# Editing a nanobody against a molybdopterin converting factor

The target is the small subunit of molybdopterin converting factor from Anoxynatronum, or possibly one domain of it.

Target sequence: MLIHVILAGPLSRYGNGCRELSVEGEKGWQVADLISHLKIPEMSYSFVSIGGRKVEEHRPLSEGVVVTVFPPVSGG

Starting nanobody (both chains are numbered sequentially): QVKLEESGGGLVQAGGSLRLSCAASGSDVRLDIMGWFRQAPGKEREFVADIVEIFDLIYYADSVKGRFTIYRDNYKNTVYLQMNSLKPEDTAVYYCNAYSQAARGFYWGQGTQVTVSS

Backbone model:
Amino acid sequence: MLIHVILAGPLSRYGNGCRELSVEGEKGWQVADLISHLKIPEMSYSFVSIGGRKVEEHRPLSEGVVVTVFPPVSGG
Amino acid sequence: QVKLEESGGGLVQAGGSLRLSCAASGSDVRLDIMGWFRQAPGKEREFVADIVEIFDLIYYADSVKGRFTIYRDNYKNTVYLQMNSLKPEDTAVYYCNAYSQAARGFYWGQGTQVTVSS
């Protein structure tokens, strides 16, 4: 299952300096599984979006989905 | 096709200021994320600042917080980077970056050189 990932702000570090990457996921993956695969610590991201809408970490992923990961806004 | 054009780079003394501009042209596609990366010689490209329009979020790299300000002019589809209190370690080529969800497209400018002398 091919998943497209966009890493907002400083999270691009988890894509080897790339803001966009493709991930080969397994059937049954949820957002939380993708985050774990990317090795993004829970404290390093705030939420994810699909189709411009915030989604829960248990949201199932589908073929060709675009997931954008957002870090916390610090100092705010 | 979307084109990003950076301007405003140059040579400045440490402690000085510069304002970078990035104008987007060539398509009606909405740009959902616009921002800045930089690359110093012999180093990897690093994140500087982002504006995420759909969620009204602004992000900065820790190394520039309090010194740099990113902002946008929606009429001109232009993003700016105000860089204050510049340091020699800010010396780099600065690249504008944009992402469009609708086009599933990533766009990069050609870069503008910023050189901060001590």
């Amino acid at each position: 299952m091919l998943i497209h990932v966009i890493l907002a702000g400083p999270l691009s570090r988890y894509g080897n300096g790339c803001r966009e990457l493709s991930v080969e996921g397994e059937k049954g993956w949820q957002v939380a599984d993708l985050i774990s695969h990317l090795k993004i610590p829970e404290m390093s991201y705030s939420f994810v979006s699909i189709g411009g809408r915030k989604v829960e970490e248990h949201r199932p992923l589908s073929e060709g989905v675009v997931v954008t990961v957002f870090p916390p806004v610090s100092g705010g | 096709q979307v084109k990003l054009e950076e301007s405003g780079g140059g040579l400045v003394q440490a402690g000085g200021s510069l304002r970078l501009s990035c104008a987007a042209s060539g398509s009606d596609v909405r740009l959902d994320i616009m921002g800045w990366f930089r690359q110093a010689p012999g180093k990897e490209r690093e994140f500087v600042a982002d504006i995420v329009e759909i969620f009204d979020l602004i992000y900065y790299a820790d190394s520039v917080k309090g010194r740099f300000t990113i902002y946008r002019d929606n009429y001109k589809n232009t993003v700016y980077l105000q860089m204050n209190s510049l340091k020699p370690e800010d010396t780099a080529v600065y690249y504008c970056n944009a992402y469009s969800q609708a086009a599933r497209g990533f766009y990069w400018g050609q870069g503008t050189q910023v050189t901060v002398s001590s």

All structures and outcomes here are computed, with none measured in an experiment.

## 1. What do Ile54 to Thr and Tyr99 to Trp do?

Prediction: The nanobody is predicted to bind more tightly, and this version becomes the template. In CDR2, Thr54 rests against the target's Gly52, as Ile did. In CDR3, Trp99 keeps the tyrosine's contact with target Ile6 and also reaches Val66. A broader ring plausibly suits these nonpolar strand residues, but the step cannot separate the two edits.

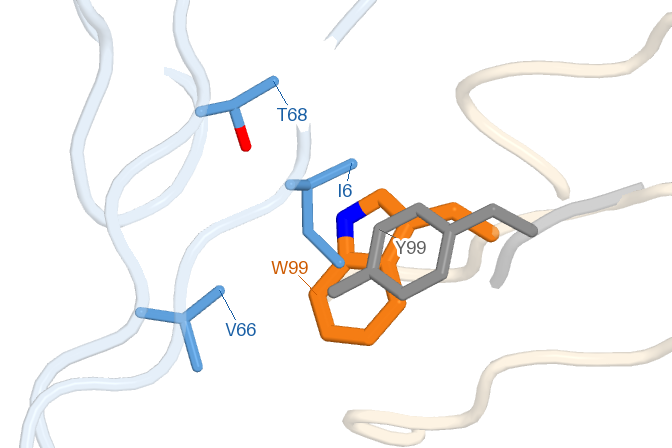
Tyr99 to Trp beside target Ile6, Val66 and Thr68, with the old side chain gray, the new one orange and target residues blue. Here and below, any dashes link polar atoms that lie close in one sampled model; some don't hold up in repeat predictions, and the text doesn't count them.

## 2. How does Val52 to Met fare?

Prediction: The modelled interface deteriorates, so Val stays. This CDR2 residue lies against target Phe70, and the longer Met adds Ala8. Elsewhere, the binder's Leu57 picks up Phe70 and its Lys65 meets Gly76. These added contacts do not explain the decline.

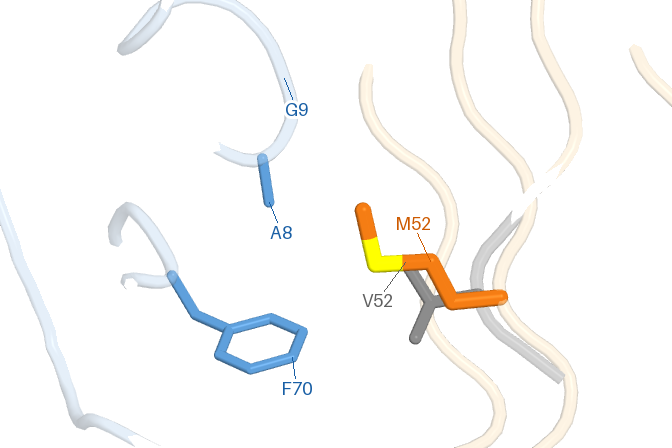
Val52 to Met near target Ala8, Gly9 and Phe70.

## 3. What follows from Asp50 to Arg with Tyr59 to His?

Prediction: This is a far poorer predicted binder, and both edits are dropped. In the template's CDR2, Asp50 forms a salt bridge with target Arg19 and a hydrogen bond to the Gly9 backbone. Tyr59 lies against Gly9, Pro71 and Val73 and hydrogen-bonds to the Pro71 backbone. The variant cannot be placed reliably, though like charges meeting at Arg19 and a shorter ring are both plausible causes.

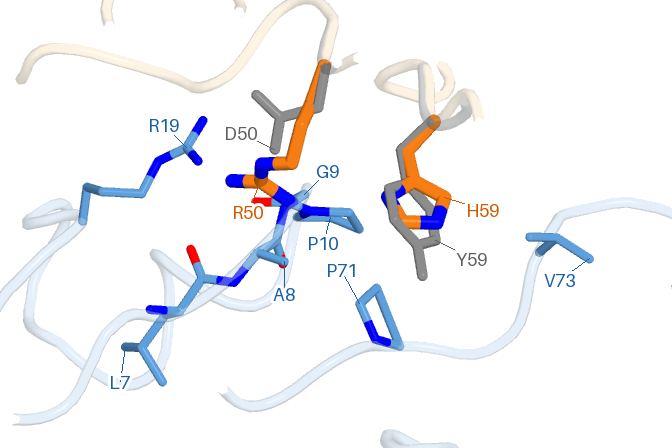
Asp50 to Arg and Tyr59 to His, laid onto the earlier pose near target Gly9, Arg19, Pro71 and Val73.

## 4. What about Phe55 to Met with Gln101 to Asn?

Prediction: The pair is predicted to weaken binding and is set aside. Phe55 in CDR2 spreads across the target's Phe47, Ser49, Arg53, Lys54 and Phe70, whereas Met keeps only the phenylalanines. In CDR3, Gln101 sits against target Gly51, while Asn merely grazes Val66. Losing the flat ring may matter, but neither edit is isolated.

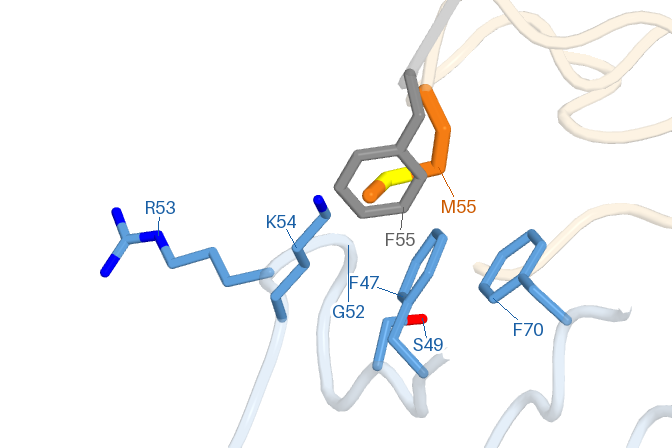
Phe55 to Met among target Phe47, Ser49, Arg53, Lys54 and Phe70.

## 5. Where do Asp50 to Asn and Tyr59 to Gly lead?

Prediction: The modelled interface deteriorates sharply, leaving the template as it is. No dependable binding position emerges. Asn resembles Asp in shape but has no charge to pair with target Arg19, and Gly removes the ring that covers Pro71 and Val73. Either loss could be responsible.

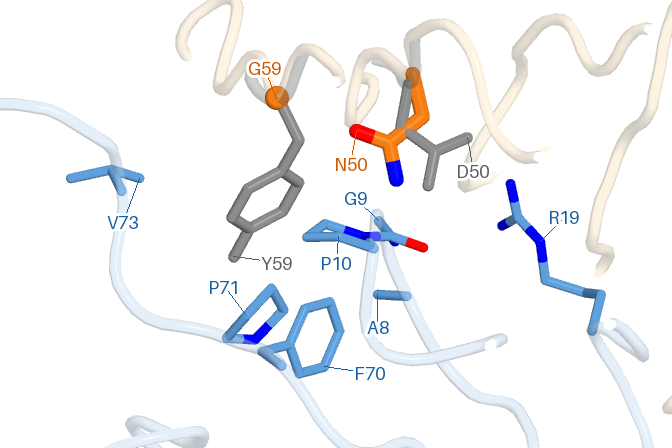
Asp50 to Asn and Tyr59 to Gly, overlaid on the earlier pose near target Gly9, Arg19, Pro71 and Val73.

## 6. What happens with Trp99 to Tyr and Gln101 to Asn?

Prediction: Predicted binding is about the same, and the template stands. Tyr99 touches target Ile6 and Val66 just as Trp does, and Asn101 stays against Gly51. The binder's Trp108 also meets target Arg19. Both swaps preserve the side chain's chemical family, which may be why they are tolerated.

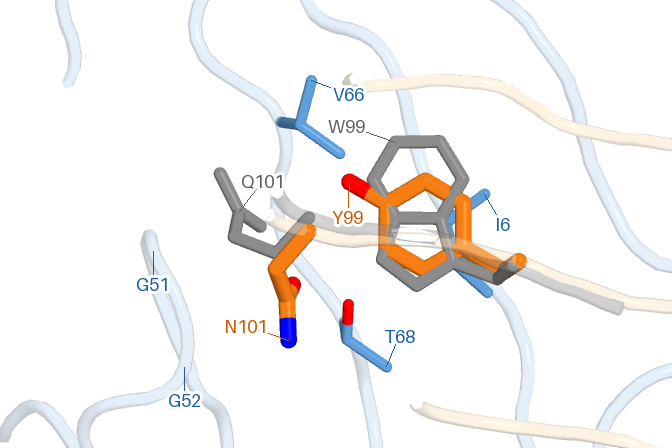
Trp99 to Tyr and Gln101 to Asn near target Ile6, Gly51 and Val66.

## 7. What does Phe106 to Val change?

Prediction: The edit is predicted to strengthen binding and joins the template. This CDR3 residue gives up target Ile6 but stays against Arg19 and Glu20. Meanwhile, the binder's framework Arg45 gains a hydrogen bond to the backbone of target Gly17. Perhaps the smaller side chain lets the nanobody settle closer to that loop.

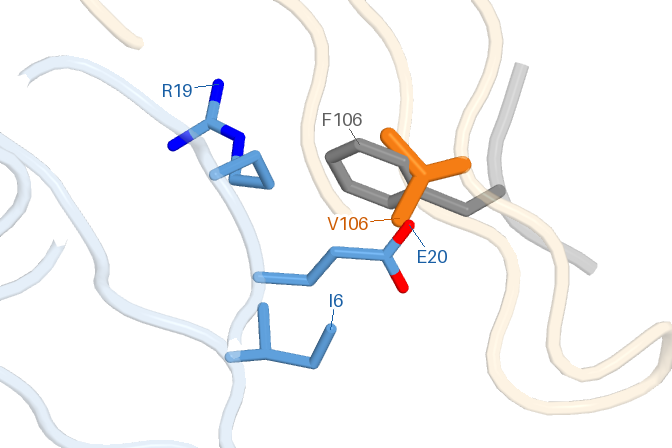
Phe106 to Val beside target Ile6, Arg19 and Glu20.

## 8. How do Phe55 to Ile and Tyr59 to Gln play out?

Prediction: The variant is predicted to bind much more weakly and is discarded. It has no trustworthy pose to inspect. The edits remove the ring lying on target Phe47 and Phe70 along with the one covering Pro10, Pro71 and Val73. Aromatic rings often stack well on phenylalanine and proline, so both losses may contribute.

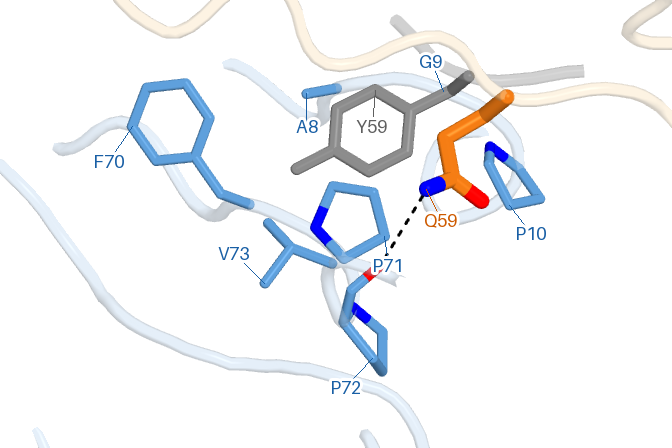
Tyr59 to Gln near target Gly9, Pro10, Pro71 and Val73.

## 9. What comes of Leu57 to Val with Gln101 to Ser?

Prediction: The result is a poorer predicted binder, so neither edit is kept. Leu57 in CDR2 leans on the target's Phe47, but Val touches Val73 instead. Ser101 loses Gly51 and finds no lasting partner. Both replacements may be too short to reach the original contacts.

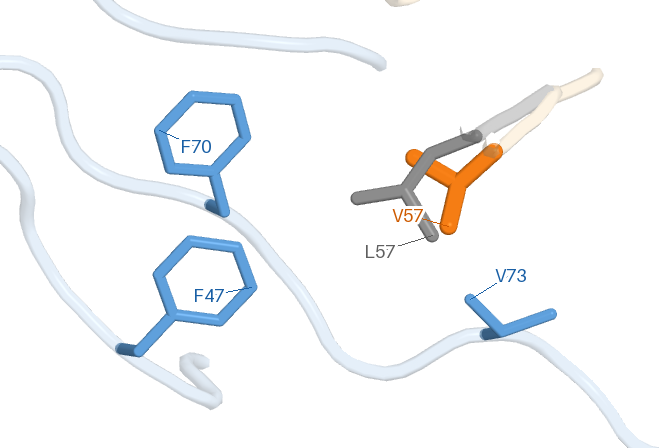
Leu57 to Val near target Phe47, Phe70 and Val73.

## 10. And Leu57 to Gly with Gln101 to Ala?

Prediction: Binding is predicted to weaken greatly, and the template is unchanged. Neither new residue holds a contact with the target. The binder's Arg45 also loses its bond to Gly17 and its Thr54 leaves Gly52, although Tyr59 gains target Pro72. With step 9, this suggests that length matters at one or both positions.

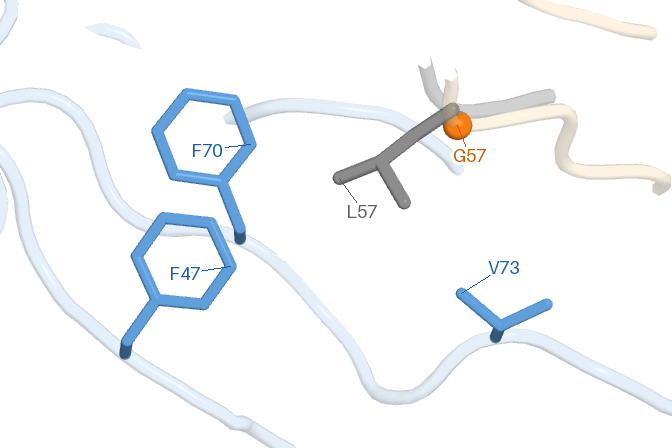
Leu57 to Gly near target Phe47, Phe70 and Val73.

## 11. What is the effect of Gly35 to Pro?

Prediction: The modelled interface deteriorates badly, so Gly remains. This CDR1 glycine only brushes target Arg19, while Pro presses against it. The binder's Asp50 loses its salt bridge to that arginine and Val106 loses touch with it, though Ile33 gains target Phe70. Proline may crowd Arg19 out of position or distort the binder's backbone.

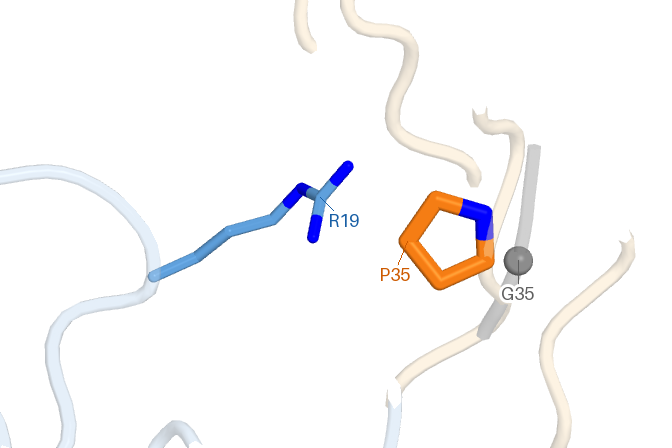
Gly35 to Pro beside target Arg19.

## 12. How does Trp99 to Ile turn out?

Prediction: This makes a much poorer predicted binder, and Trp is retained. Ile keeps target Ile6 but trades Val66 for Arg19. The binder's Arg104 gains a hydrogen bond to target His4, and Tyr59 shifts from Pro10 to Phe70, while the Arg45 bond to Gly17 and the Gln101 contact with Gly51 disappear. Given how Tyr fares in step 6, position 99 seems to need a ring as well as nonpolar character.

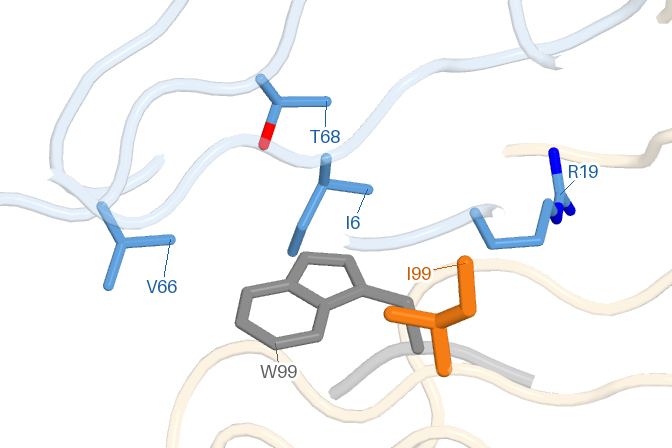
Trp99 to Ile near target Ile6, Arg19, Val66 and Thr68.

## 13. What does Asn97 to Gly do?

Prediction: The nanobody is predicted to bind more weakly, so Asn stays. In CDR3, Asn97 lies against target Arg19 and hydrogen-bonds to it, whereas Gly hardly reaches it. The binder's Arg45 and Thr54 also lose Gly17 and Gly52, respectively. The amide probably helps hold the arginine in place.

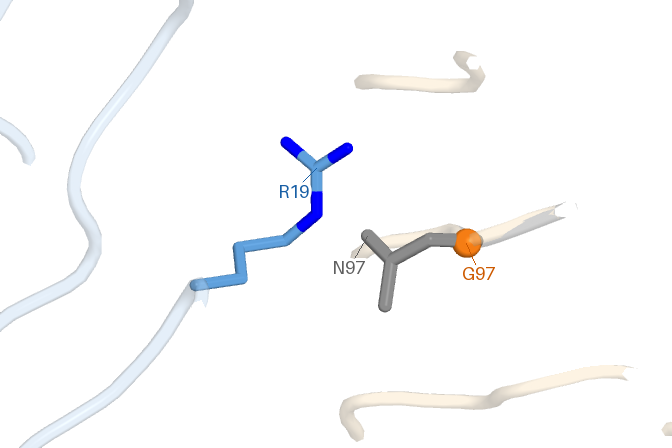
Asn97 to Gly beside target Arg19.

## 14. What about Asn97 to Arg with Gln101 to Leu?

Prediction: The pair is predicted to weaken binding severely and is not adopted. The pose is too uncertain to read new contacts. Arg97 would replace a hydrogen-bond partner of target Arg19 with a bulky positive charge, a likely problem, but Leu in place of the Gln beside target Gly51 may share the blame.

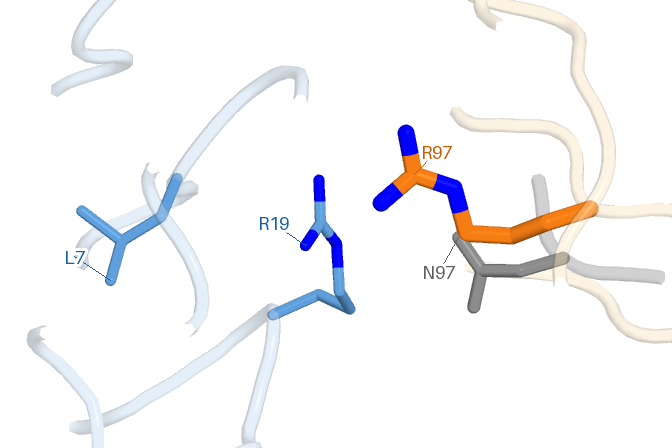
Asn97 to Arg near target Leu7 and Arg19.

## 15. How do Trp99 to Tyr and Gln101 to Asn fare alongside Val106?

Prediction: The modelled interface scarcely changes in quality, and the template keeps Trp and Gln. Here Tyr99 touches only target Ile6, and Asn101 skims Gly51, Gly52 and Thr68. The lighter contacts carry no clear cost, suggesting that reaching Val66 is not essential.

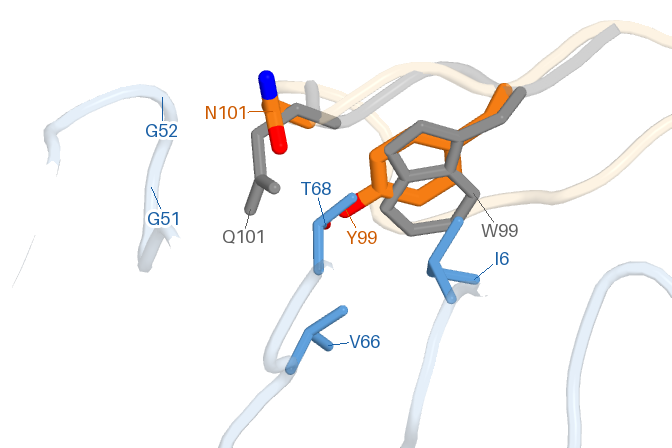
Trp99 to Tyr and Gln101 to Asn near target Ile6, Gly51, Gly52, Val66 and Thr68.

## 16. What does Asp50 to Arg do alone?

Prediction: The variant is predicted to bind far more weakly, and Asp is kept. No reliable pose is found. This edit is thus damaging even without the Tyr59 change of step 3. It probably turns attraction to target Arg19 into repulsion, while forcing a long side chain into the spot where Asp bonds to the Gly9 backbone.

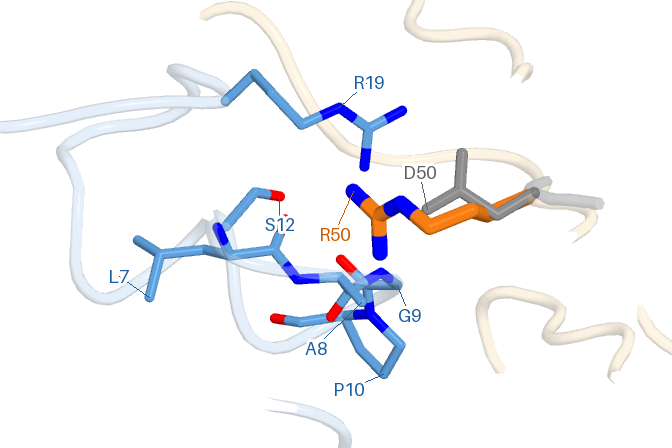
Asp50 to Arg, laid onto the earlier pose near target Gly9, Pro10, Ser12 and Arg19.

## What this target wants

The best design comes from step 7 and carries Ile54 to Thr, Tyr99 to Trp and Phe106 to Val. It is a far better predicted binder than the starting nanobody, with moderate confidence in its modelled interface.

Final sequence: QVKLEESGGGLVQAGGSLRLSCAASGSDVRLDIMGWFRQAPGKEREFVADIVETFDLIYYADSVKGRFTIYRDNYKNTVYLQMNSLKPEDTAVYYCNAWSQAARGVYWGQGTQVTVSS

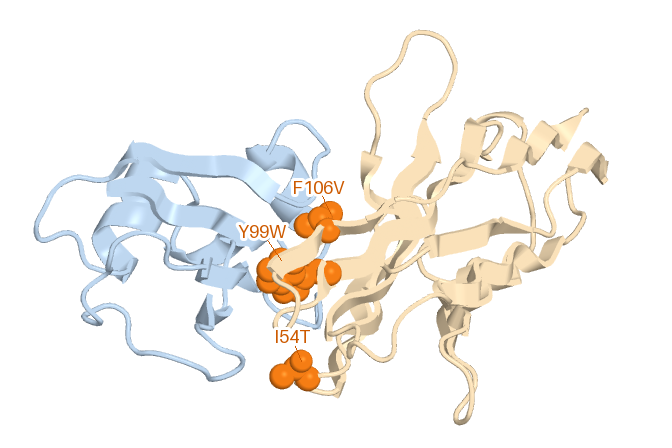
The final complex, with the target pale blue, the binder pale orange and side chains that differ from the start as orange spheres.

Around target Arg19, the predictions favor a negative charge at binder position 50, a hydrogen-bonding Asn at 97, a space-saving Gly at 35 and Val over Phe at 106. The binder's framework supports this region, with Phe37 on Ser12 and Arg19, Phe47 on Gly9 and Pro10, and Arg45 bonded to the Gly17 backbone.

On the target's nonpolar surfaces, they favor aromatic rings: Trp or Tyr at 99 against Ile6, Phe55 across target Phe47 and Phe70, and Tyr59 over Pro71 and Val73. The binder's Val52 and Leu57 fill in nearby, and Gln or Asn suits 101, near target Gly51. The evidence for 55, 57, 59 and 101 comes only from paired edits.

The predictions argue against placing positive charge or proline beside Arg19, removing the rings, lengthening Val52 to Met, or shortening 57 and 101 together.